Researcher: The target is the divalent-cation tolerance protein CutA, from the Microgenomates group: MITGRRSVTMYYQVFVSAENQTQANDIVEVIVGKKLASGGMITHGPSRFWWKGKIASVDYYNISLFTIEKKYRDLENEVRRISPEEVSMIWRIPLDANPEFFKWIDQSLA

The starting minibinder is: GKEEIKKFLDDKLLAFREAQLLIMNPLYRELKEKKFAAEEAKDEGSDDAEAKEKAYQDKKKEYNALNAKLTAIYASMKAKVEYINALLDQ

In silico complex, binder last:
């Protein structure tokens, strides 16, 4: 039984959609600059989505960000505020990673 | 201290980028709506297809011009901040 004063930090990989490179760059610049995420990586590729009753085929962008539990809501709210998309795709998954990676996230967000 | 000045300047740069995005996003959505309307009119052979294409192209020019102006202002601000930071590090 742990009765100590330390809490367990929950780490997340957060994903955010963008329609093009400029939007993705702008979102990452703001989110990382405000220390809502420690960093971000951008990927893109052929995508298919149901949209307004039909399947859209588009080259779409996915932003990968690293953050912690206490920053997540502010991160999501900021993306919703600055994204030009009608429907932003924003989701997270738990991040289990090497300790040096976690330390970098903590230090970047301090 | 100089670290407080650097943070202040960085915060101002970020605030400008945020403001630029908030200004441009409604225009971008309007541009997308006009693009869709122009494409739809063309596909359907509507009598107003040429007028809708012109409306789209005019809005696109307006959007690009404003965004380029704001981006240039940001670049100027960033260059000044970089110069000030260099002086603070001497």
């Amino acid at each position: 039984m742990i009765t100590g004063r330390r809490s367990v930090t929950m780490y997340y990989q957060v994903f955010v959609s963008a329609e093009n490179q400029t939007q993705a760059n702008d979102i990452v610049e703001v989110i990382v600059g405000k220390k809502l995420a420690s960093g971000g990586m951008i990927t893109h590729g052929p995508s298919r989505f149901w949209w307004k009753g039909k399947i859209a085929s588009v080259d779409y962008y996915n932003i990968s960000l690293f953050t912690i539990e206490k920053k997540y809501r502010d991160l999501e709210n900021e993306v919703r505020r600055i994204s030009p998309e009608e429907v932003s795709m924003i989701w997270r998954i738990p991040l289990d990673a090497n300790p040096e990676f976690f330390k970098w996230i903590d230090q970047s967000l301090a | 201290g100089k670290e407080e000045i650097k943070k202040f300047l960085d915060d101002k740069l970020l605030a400008f980028r945020e403001a630029q995005l908030l200004i441009m996003n409604p225009l971008y959505r309007e541009l997308k709506e006009k693009k869709f309307a122009a494409e739809e009119a063309k596909d359907e052979g509507s009598d107003d297809a040429e007028a809708k294409e012109k409306a789209y192209q005019d809005k696109k020019k307006e959007y690009n011009a404003l965004n380029a102006k704001l981006t240039a202002i940001y670049a100027s601000m960033k260059a000044k901040v970089e110069y000030i930071n260099a002086l603070l590090d001497q």

Modeller: All the structures and binding outcomes here are computed predictions, not laboratory measurements.

Researcher: In the first trial, does Leu21Arg+Leu22Asp make this a better or a worse binder?

Modeller: A worse one, by prediction, so the starting design stays. On the binder's first helix, Leu21 rests against the target's Asp26 and Ile82, and Leu22 against the target's Arg81. With both charged, the binder cannot be placed reliably. Lost nonpolar packing is a plausible cause, though the two effects cannot be separated.

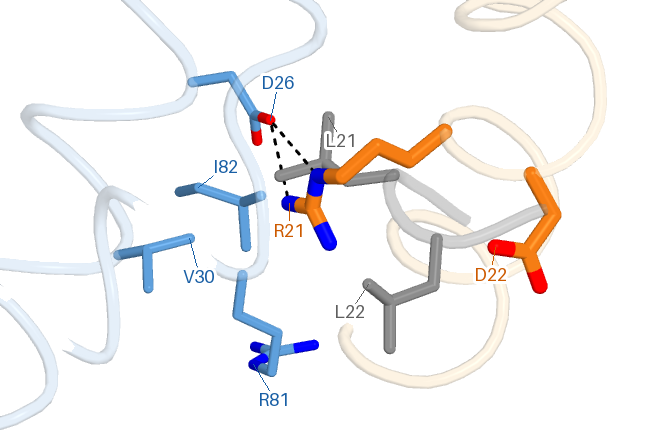
Leu21Arg+Leu22Asp near target Asp26, Val30, Arg81 and Ile82, with old side chains gray, new ones orange and target residues blue. Throughout, dashed lines are the polar contacts of just the one model drawn; a bond that most other predictions lack is treated as absent in the text.

Researcher: Tighter or looser binding after Leu21Ser?

Modeller: Much looser, as modelled, and the mutation is dropped. No dependable bound arrangement emerges. Serine is small and polar, so it probably cannot fill the space leucine occupies between the target's Asp26 and Ile82.

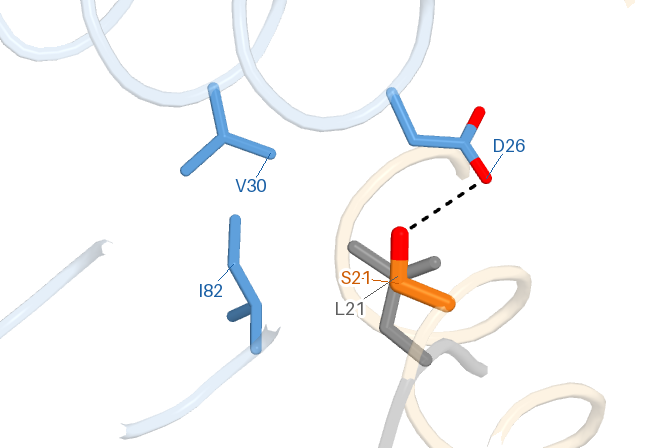
Leu21Ser beside target Asp26, Val30 and Ile82.

Researcher: In what direction, if any, would Leu21Ile move binding?

Modeller: Upward in the prediction, making this the best design so far. Isoleucine meets the same target residues as leucine, Asp26 and Ile82, so the contacts alone don't explain the gain. It branches closer to the backbone, which may fit this surface more snugly.

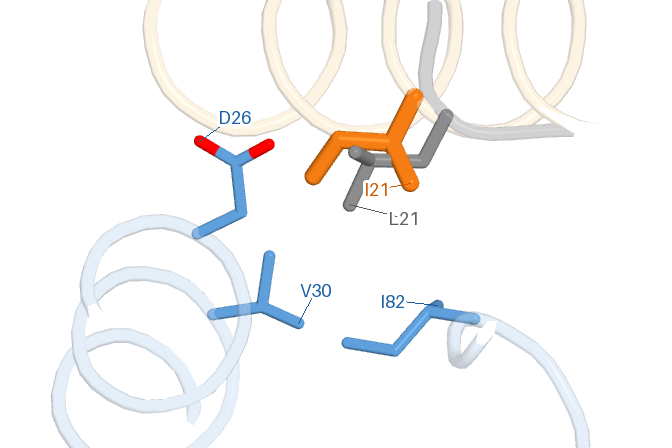
Leu21Ile beside target Asp26, Val30 and Ile82.

Researcher: With Ile21 in place, is the binder better or worse for Glu18Pro+Asn25Trp?

Modeller: It is predicted to be far worse, and neither mutation is kept. The binder's Glu18 forms salt bridges with target Lys34 and Arg81, while the binder's Asn25 hydrogen-bonds to the backbone of target Ile82. The mutant's placement is uncertain. Proline tends to disrupt helices and tryptophan is much bulkier than asparagine, so either could be responsible.

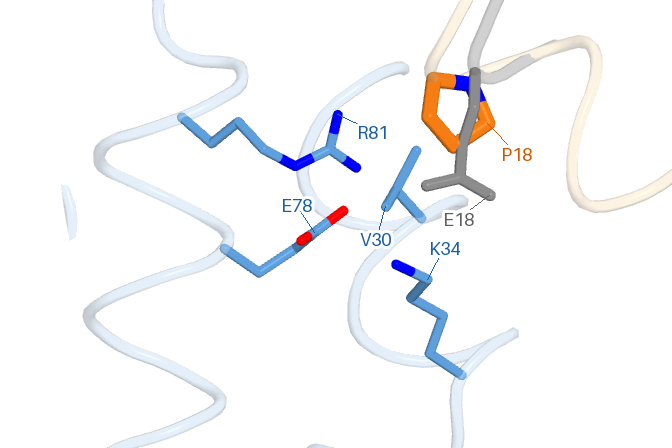
Glu18Pro among target Val30, Lys34, Glu78 and Arg81.

Researcher: Does Arg17Asn tighten or loosen binding?

Modeller: It loosens predicted binding, so arginine stays. From the first helix, the binder's Arg17 forms salt bridges with the target's Asp26 and Glu29. Asparagine only grazes those acids and target Val30, and the binder's Leu22 also loses contact with target Arg81. This acidic patch seems to prefer a long, positive side chain.

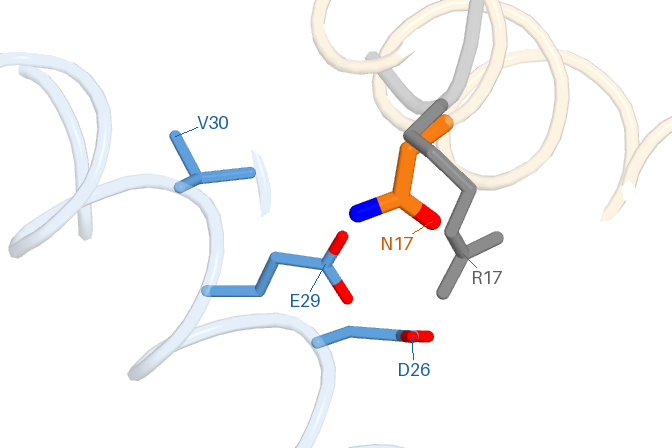
Arg17Asn facing target Asp26, Glu29 and Val30.

Researcher: Which way would Arg17Tyr+Ile21Arg+Tyr74His move binding?

Modeller: Sharply downward, as computed, and all three are discarded. They replace the binder's salt-bridging Arg17, its nonpolar Ile21 and its second-helix Tyr74, which only brushes target Glu29. There is no trustworthy bound structure to inspect, and no single mutation can be blamed.

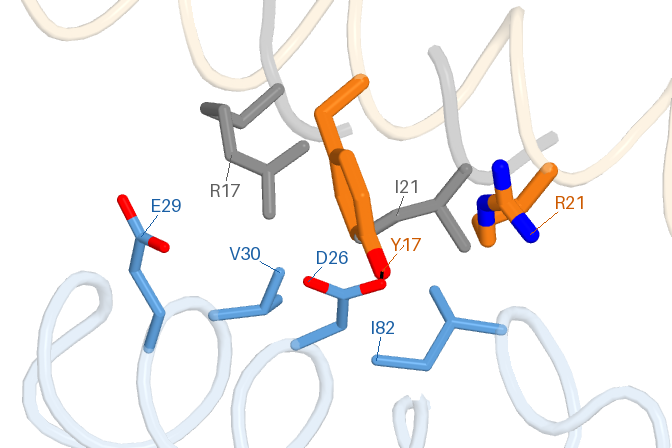
Arg17Tyr+Ile21Arg near target Asp26, Glu29, Val30 and Ile82.

Researcher: Could you assess whether Glu18Val+Asn67Tyr gives a better or a worse binder?

Modeller: A better one in the prediction, and it becomes the best design so far. The binder's Val18 keeps glutamate's contact with target Val30 but gives up the salt bridges to target Lys34 and Arg81. It also removes a negative charge near target Glu78, which may repay that loss. On the binder's second helix, Tyr67 just reaches target Thr22, where asparagine has no lasting contact. Either mutation could supply the gain.

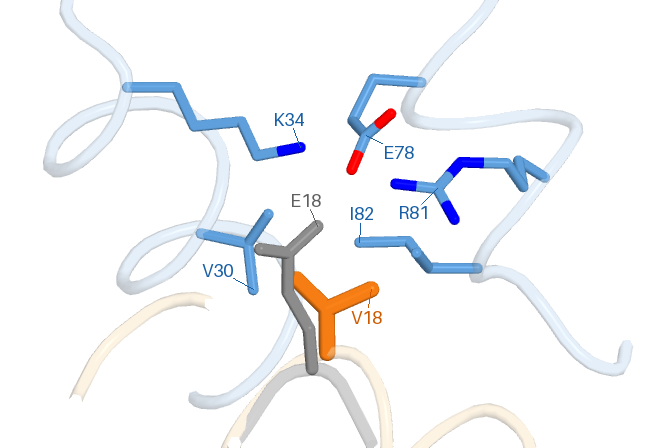
Glu18Val among target Val30, Lys34, Glu78, Arg81 and Ile82.

Researcher: From that design, tighter or looser after Arg17Tyr+Tyr74Ser?

Modeller: Looser, as modelled, so the pair is set aside. The binder's Tyr17 hydrogen-bonds to target Asp26 and lies against target Asp26, Glu29 and Val30, but cannot form arginine's salt bridges. The binder's Ser74 loses tyrosine's faint contact with target Glu29. Added packing apparently fails to cover these losses.

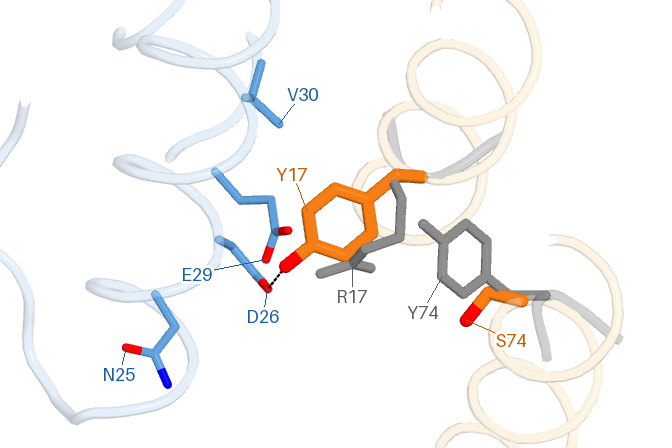
Arg17Tyr+Tyr74Ser near target Asn25, Asp26, Glu29 and Val30.

Researcher: In what direction would Val18Phe+Tyr28Gln take binding?

Modeller: Far downward, by prediction, and neither is retained. Beforehand, the binder's Val18 sits against target Val30, and the binder's Tyr28 against target Glu19 and Pro84, with a hydrogen bond to that glutamate. Afterward, how the chains meet is unclear. Phenylalanine may crowd its site, or glutamine may be a poor substitute for the tyrosine ring.

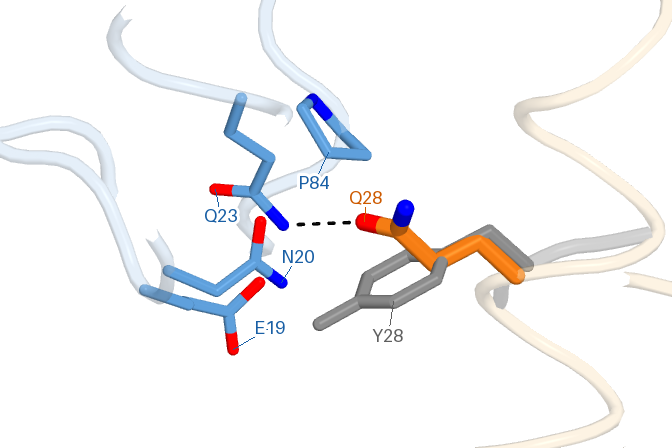
Tyr28Gln beside target Glu19, Asn20, Gln23 and Pro84.

Researcher: Does Ile21Ser make a better or a worse binder?

Modeller: A far worse one, as computed, so isoleucine remains. Serine still touches target Ile82 but no longer rests on target Asp26, and the binder's Leu22 loses its own contact with that Ile82. New contacts from the binder's Val18 and Tyr74 don't compensate. As with Leu21Ser, the position appears to need nonpolar bulk.

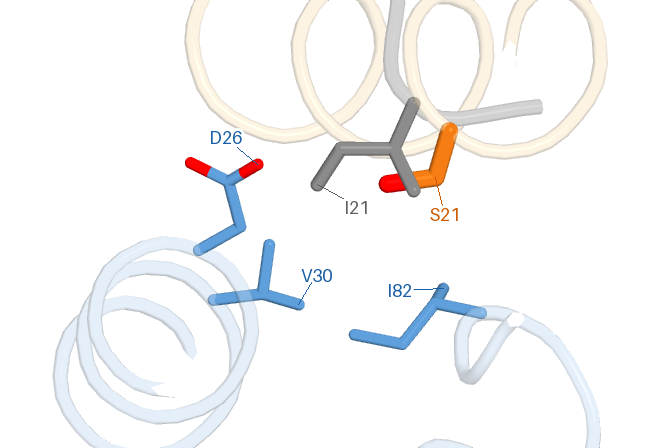
Ile21Ser beside target Asp26, Val30 and Ile82.

Researcher: Is binding tighter or looser with Asn25Tyr+Tyr28His?

Modeller: It is expected to be much looser, and the pair is dropped. Both new rings touch target Pro84, and the binder's His28 keeps the hydrogen bond to target Glu19, though not the packing against it. The binder's positions 25 and 29 lose hydrogen bonds to the backbone of target Ile82 and Pro84, respectively, and the binder's Leu22 loses its packing. A larger residue at 25 may push the binder off this stretch, but the trial doesn't isolate that.

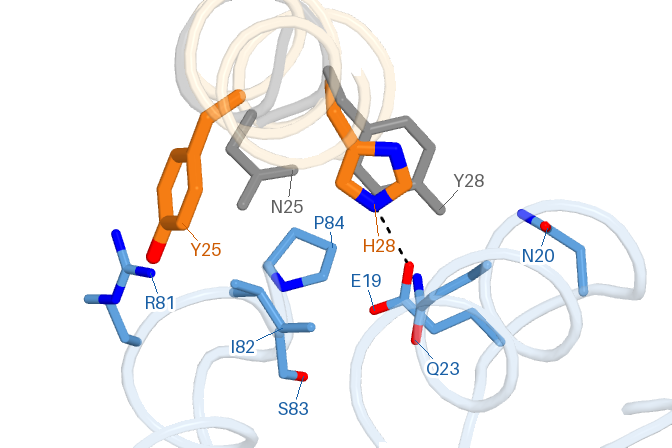
Asn25Tyr+Tyr28His near target Glu19, Asn20, Gln23 and Arg81 through Pro84.

Researcher: Where does Ile21Leu+Lys32Tyr+Asp43Ala move binding?

Modeller: Downward in the prediction, so none carries forward. The binder's Tyr32 trades lysine's salt bridge with target Glu19 for a hydrogen bond to target Trp51. Binder position 21 keeps its partners and 43 has no steady ones either way, while the binder's Leu22 and Arg29 lose some packing. Undoing the earlier isoleucine gain could account for the decline, so the cost of replacing lysine is uncertain.

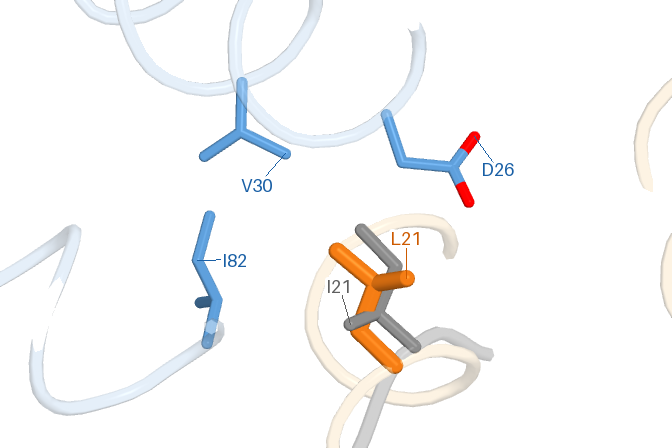
Ile21Leu beside target Asp26, Val30 and Ile82.

Researcher: A better or a worse binder with Leu22Tyr?

Modeller: Worse, as modelled, and leucine stays. Both side chains lie against the target's Arg81 and Ile82, so the contacts offer no clear explanation. The larger, stiffer ring may simply fit less well.

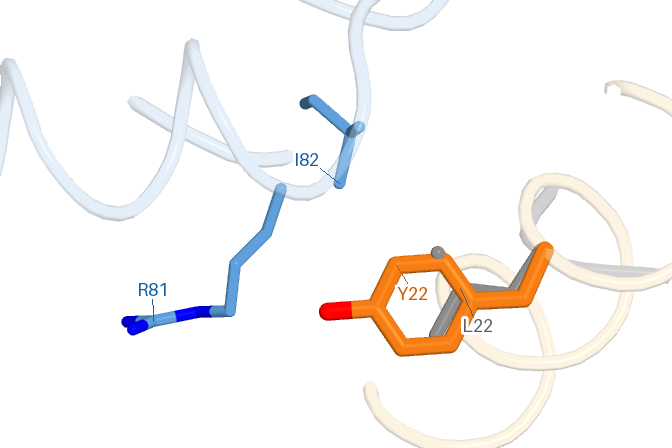
Leu22Tyr next to target Arg81 and Ile82.

Researcher: And tighter or looser after Leu22Ser?

Modeller: Looser by prediction, so it is not adopted. Serine only skims target Arg81 and loses target Ile82. Together with the tyrosine trial, this suggests that a medium-sized nonpolar residue suits the carbon-rich parts of those target side chains.

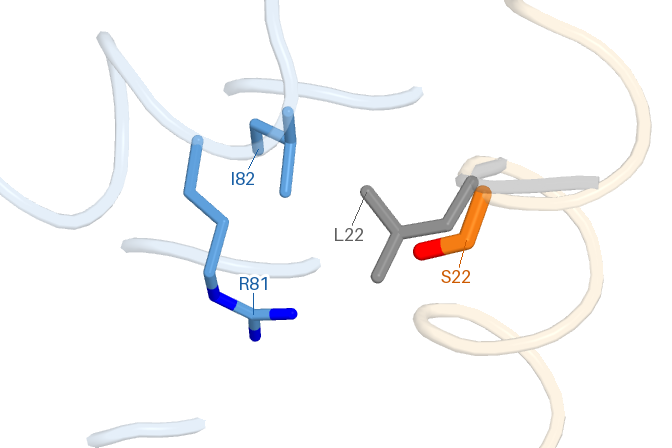
Leu22Ser next to target Arg81 and Ile82.

Researcher: Which way, if any, would Arg17Lys+Met24Thr+Leu31Ala shift binding?

Modeller: Upward, as computed, and all three enter the best design so far. The binder's Lys17 keeps the salt bridge to target Asp26 and touches target Glu29 without bridging to it. Binder positions 24 and 31 have no steady target contact before or after. Elsewhere, the binder's Arg29, Tyr67 and Tyr74 gain hydrogen bonds to the target's Ser83 backbone, Asp26 and Glu29, respectively, although binder Leu22 leaves target Ile82. Lysine may give the tyrosines room to reach the acids, but the credit belongs to the set.

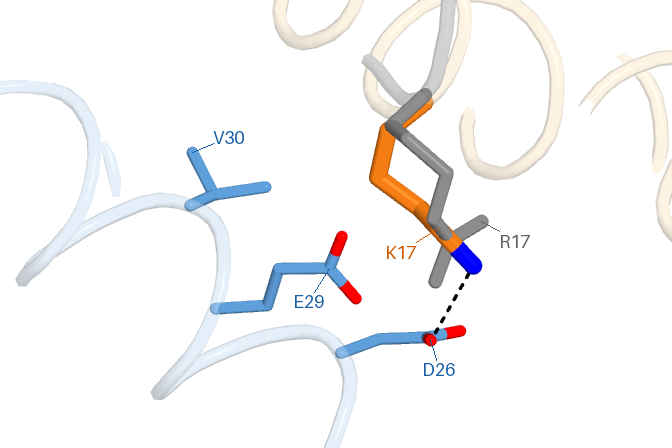
Arg17Lys facing target Asp26, Glu29 and Val30.

Researcher: Does Lys17Arg+Tyr67Gln turn that design into a better or a worse binder?

Modeller: A worse one, by prediction, and neither is kept. The binder's Arg17 regains the salt bridge to target Glu29, but the binder's Tyr74 loses its hold on that residue. Binder Gln67 loses tyrosine's packing with target Thr22 and hydrogen bond to target Asp26. This fits the idea that lysine and the tyrosines work together, without showing which mutation matters more.

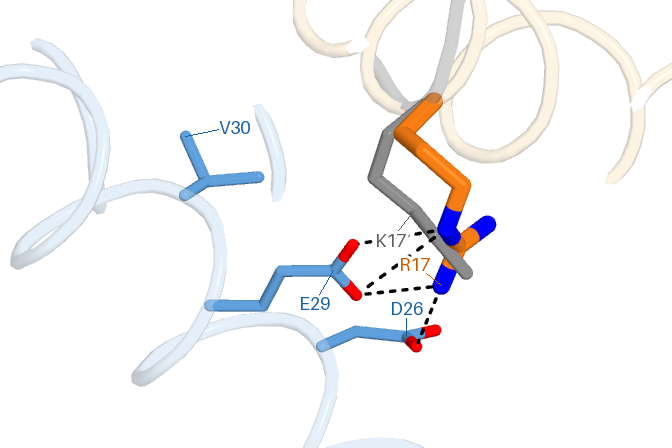
Lys17Arg facing target Asp26, Glu29 and Val30.

Researcher: Which design is best overall?

Modeller: The one carrying Arg17Lys+Glu18Val+Ile21-in-place-of-Leu21+Met24Thr+Leu31Ala+Asn67Tyr. Its interface is confidently modelled, and it is predicted to bind far better than the start: GKEEIKKFLDDKLLAFKVAQILITNPLYREAKEKKFAAEEAKDEGSDDAEAKEKAYQDKKKEYNALYAKLTAIYASMKAKVEYINALLDQ

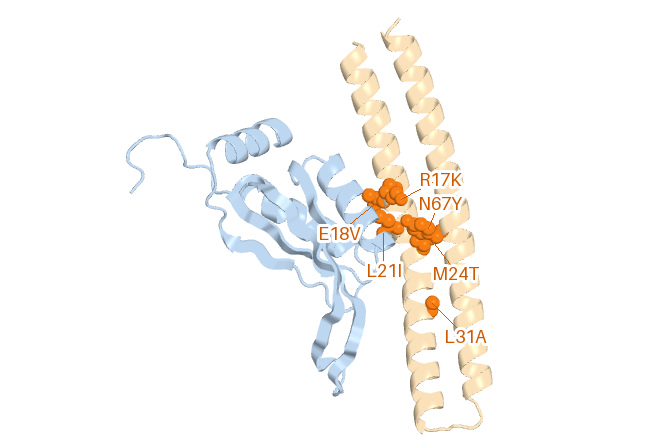
The final complex, with the target pale blue, the binder pale orange and side chains that differ from the start as orange spheres.

Researcher: What does this target want from a binder?

Modeller: The predictions favor a nonpolar strip on the binder's first helix: Leu14 against target Gly33 and Lys34, Val18 against target Val30, Ile21 between target Asp26 and Ile82, and Leu22 along target Arg81. Single mutations give the clearest support to isoleucine at 21 and leucine at 22.

Around that strip, they favor matched polar contacts. The target's Asp26 and Glu29 take a long, positive residue at binder position 17, best seen as lysine accompanied by second-helix tyrosines at 67 and 74. The binder's Asn25 and Arg29 hydrogen-bond to the target backbone from Ile82 to Pro84, while the binder's Tyr28 and Lys32 engage target Glu19.

On the binder, the predictions argue against serine at 21 or 22, tyrosine at 22 and asparagine at 17. Charges at 21 and 22, proline or phenylalanine at 18, large rings at 25 and replacements for Tyr28 also fare poorly, though that evidence comes only from combined mutations.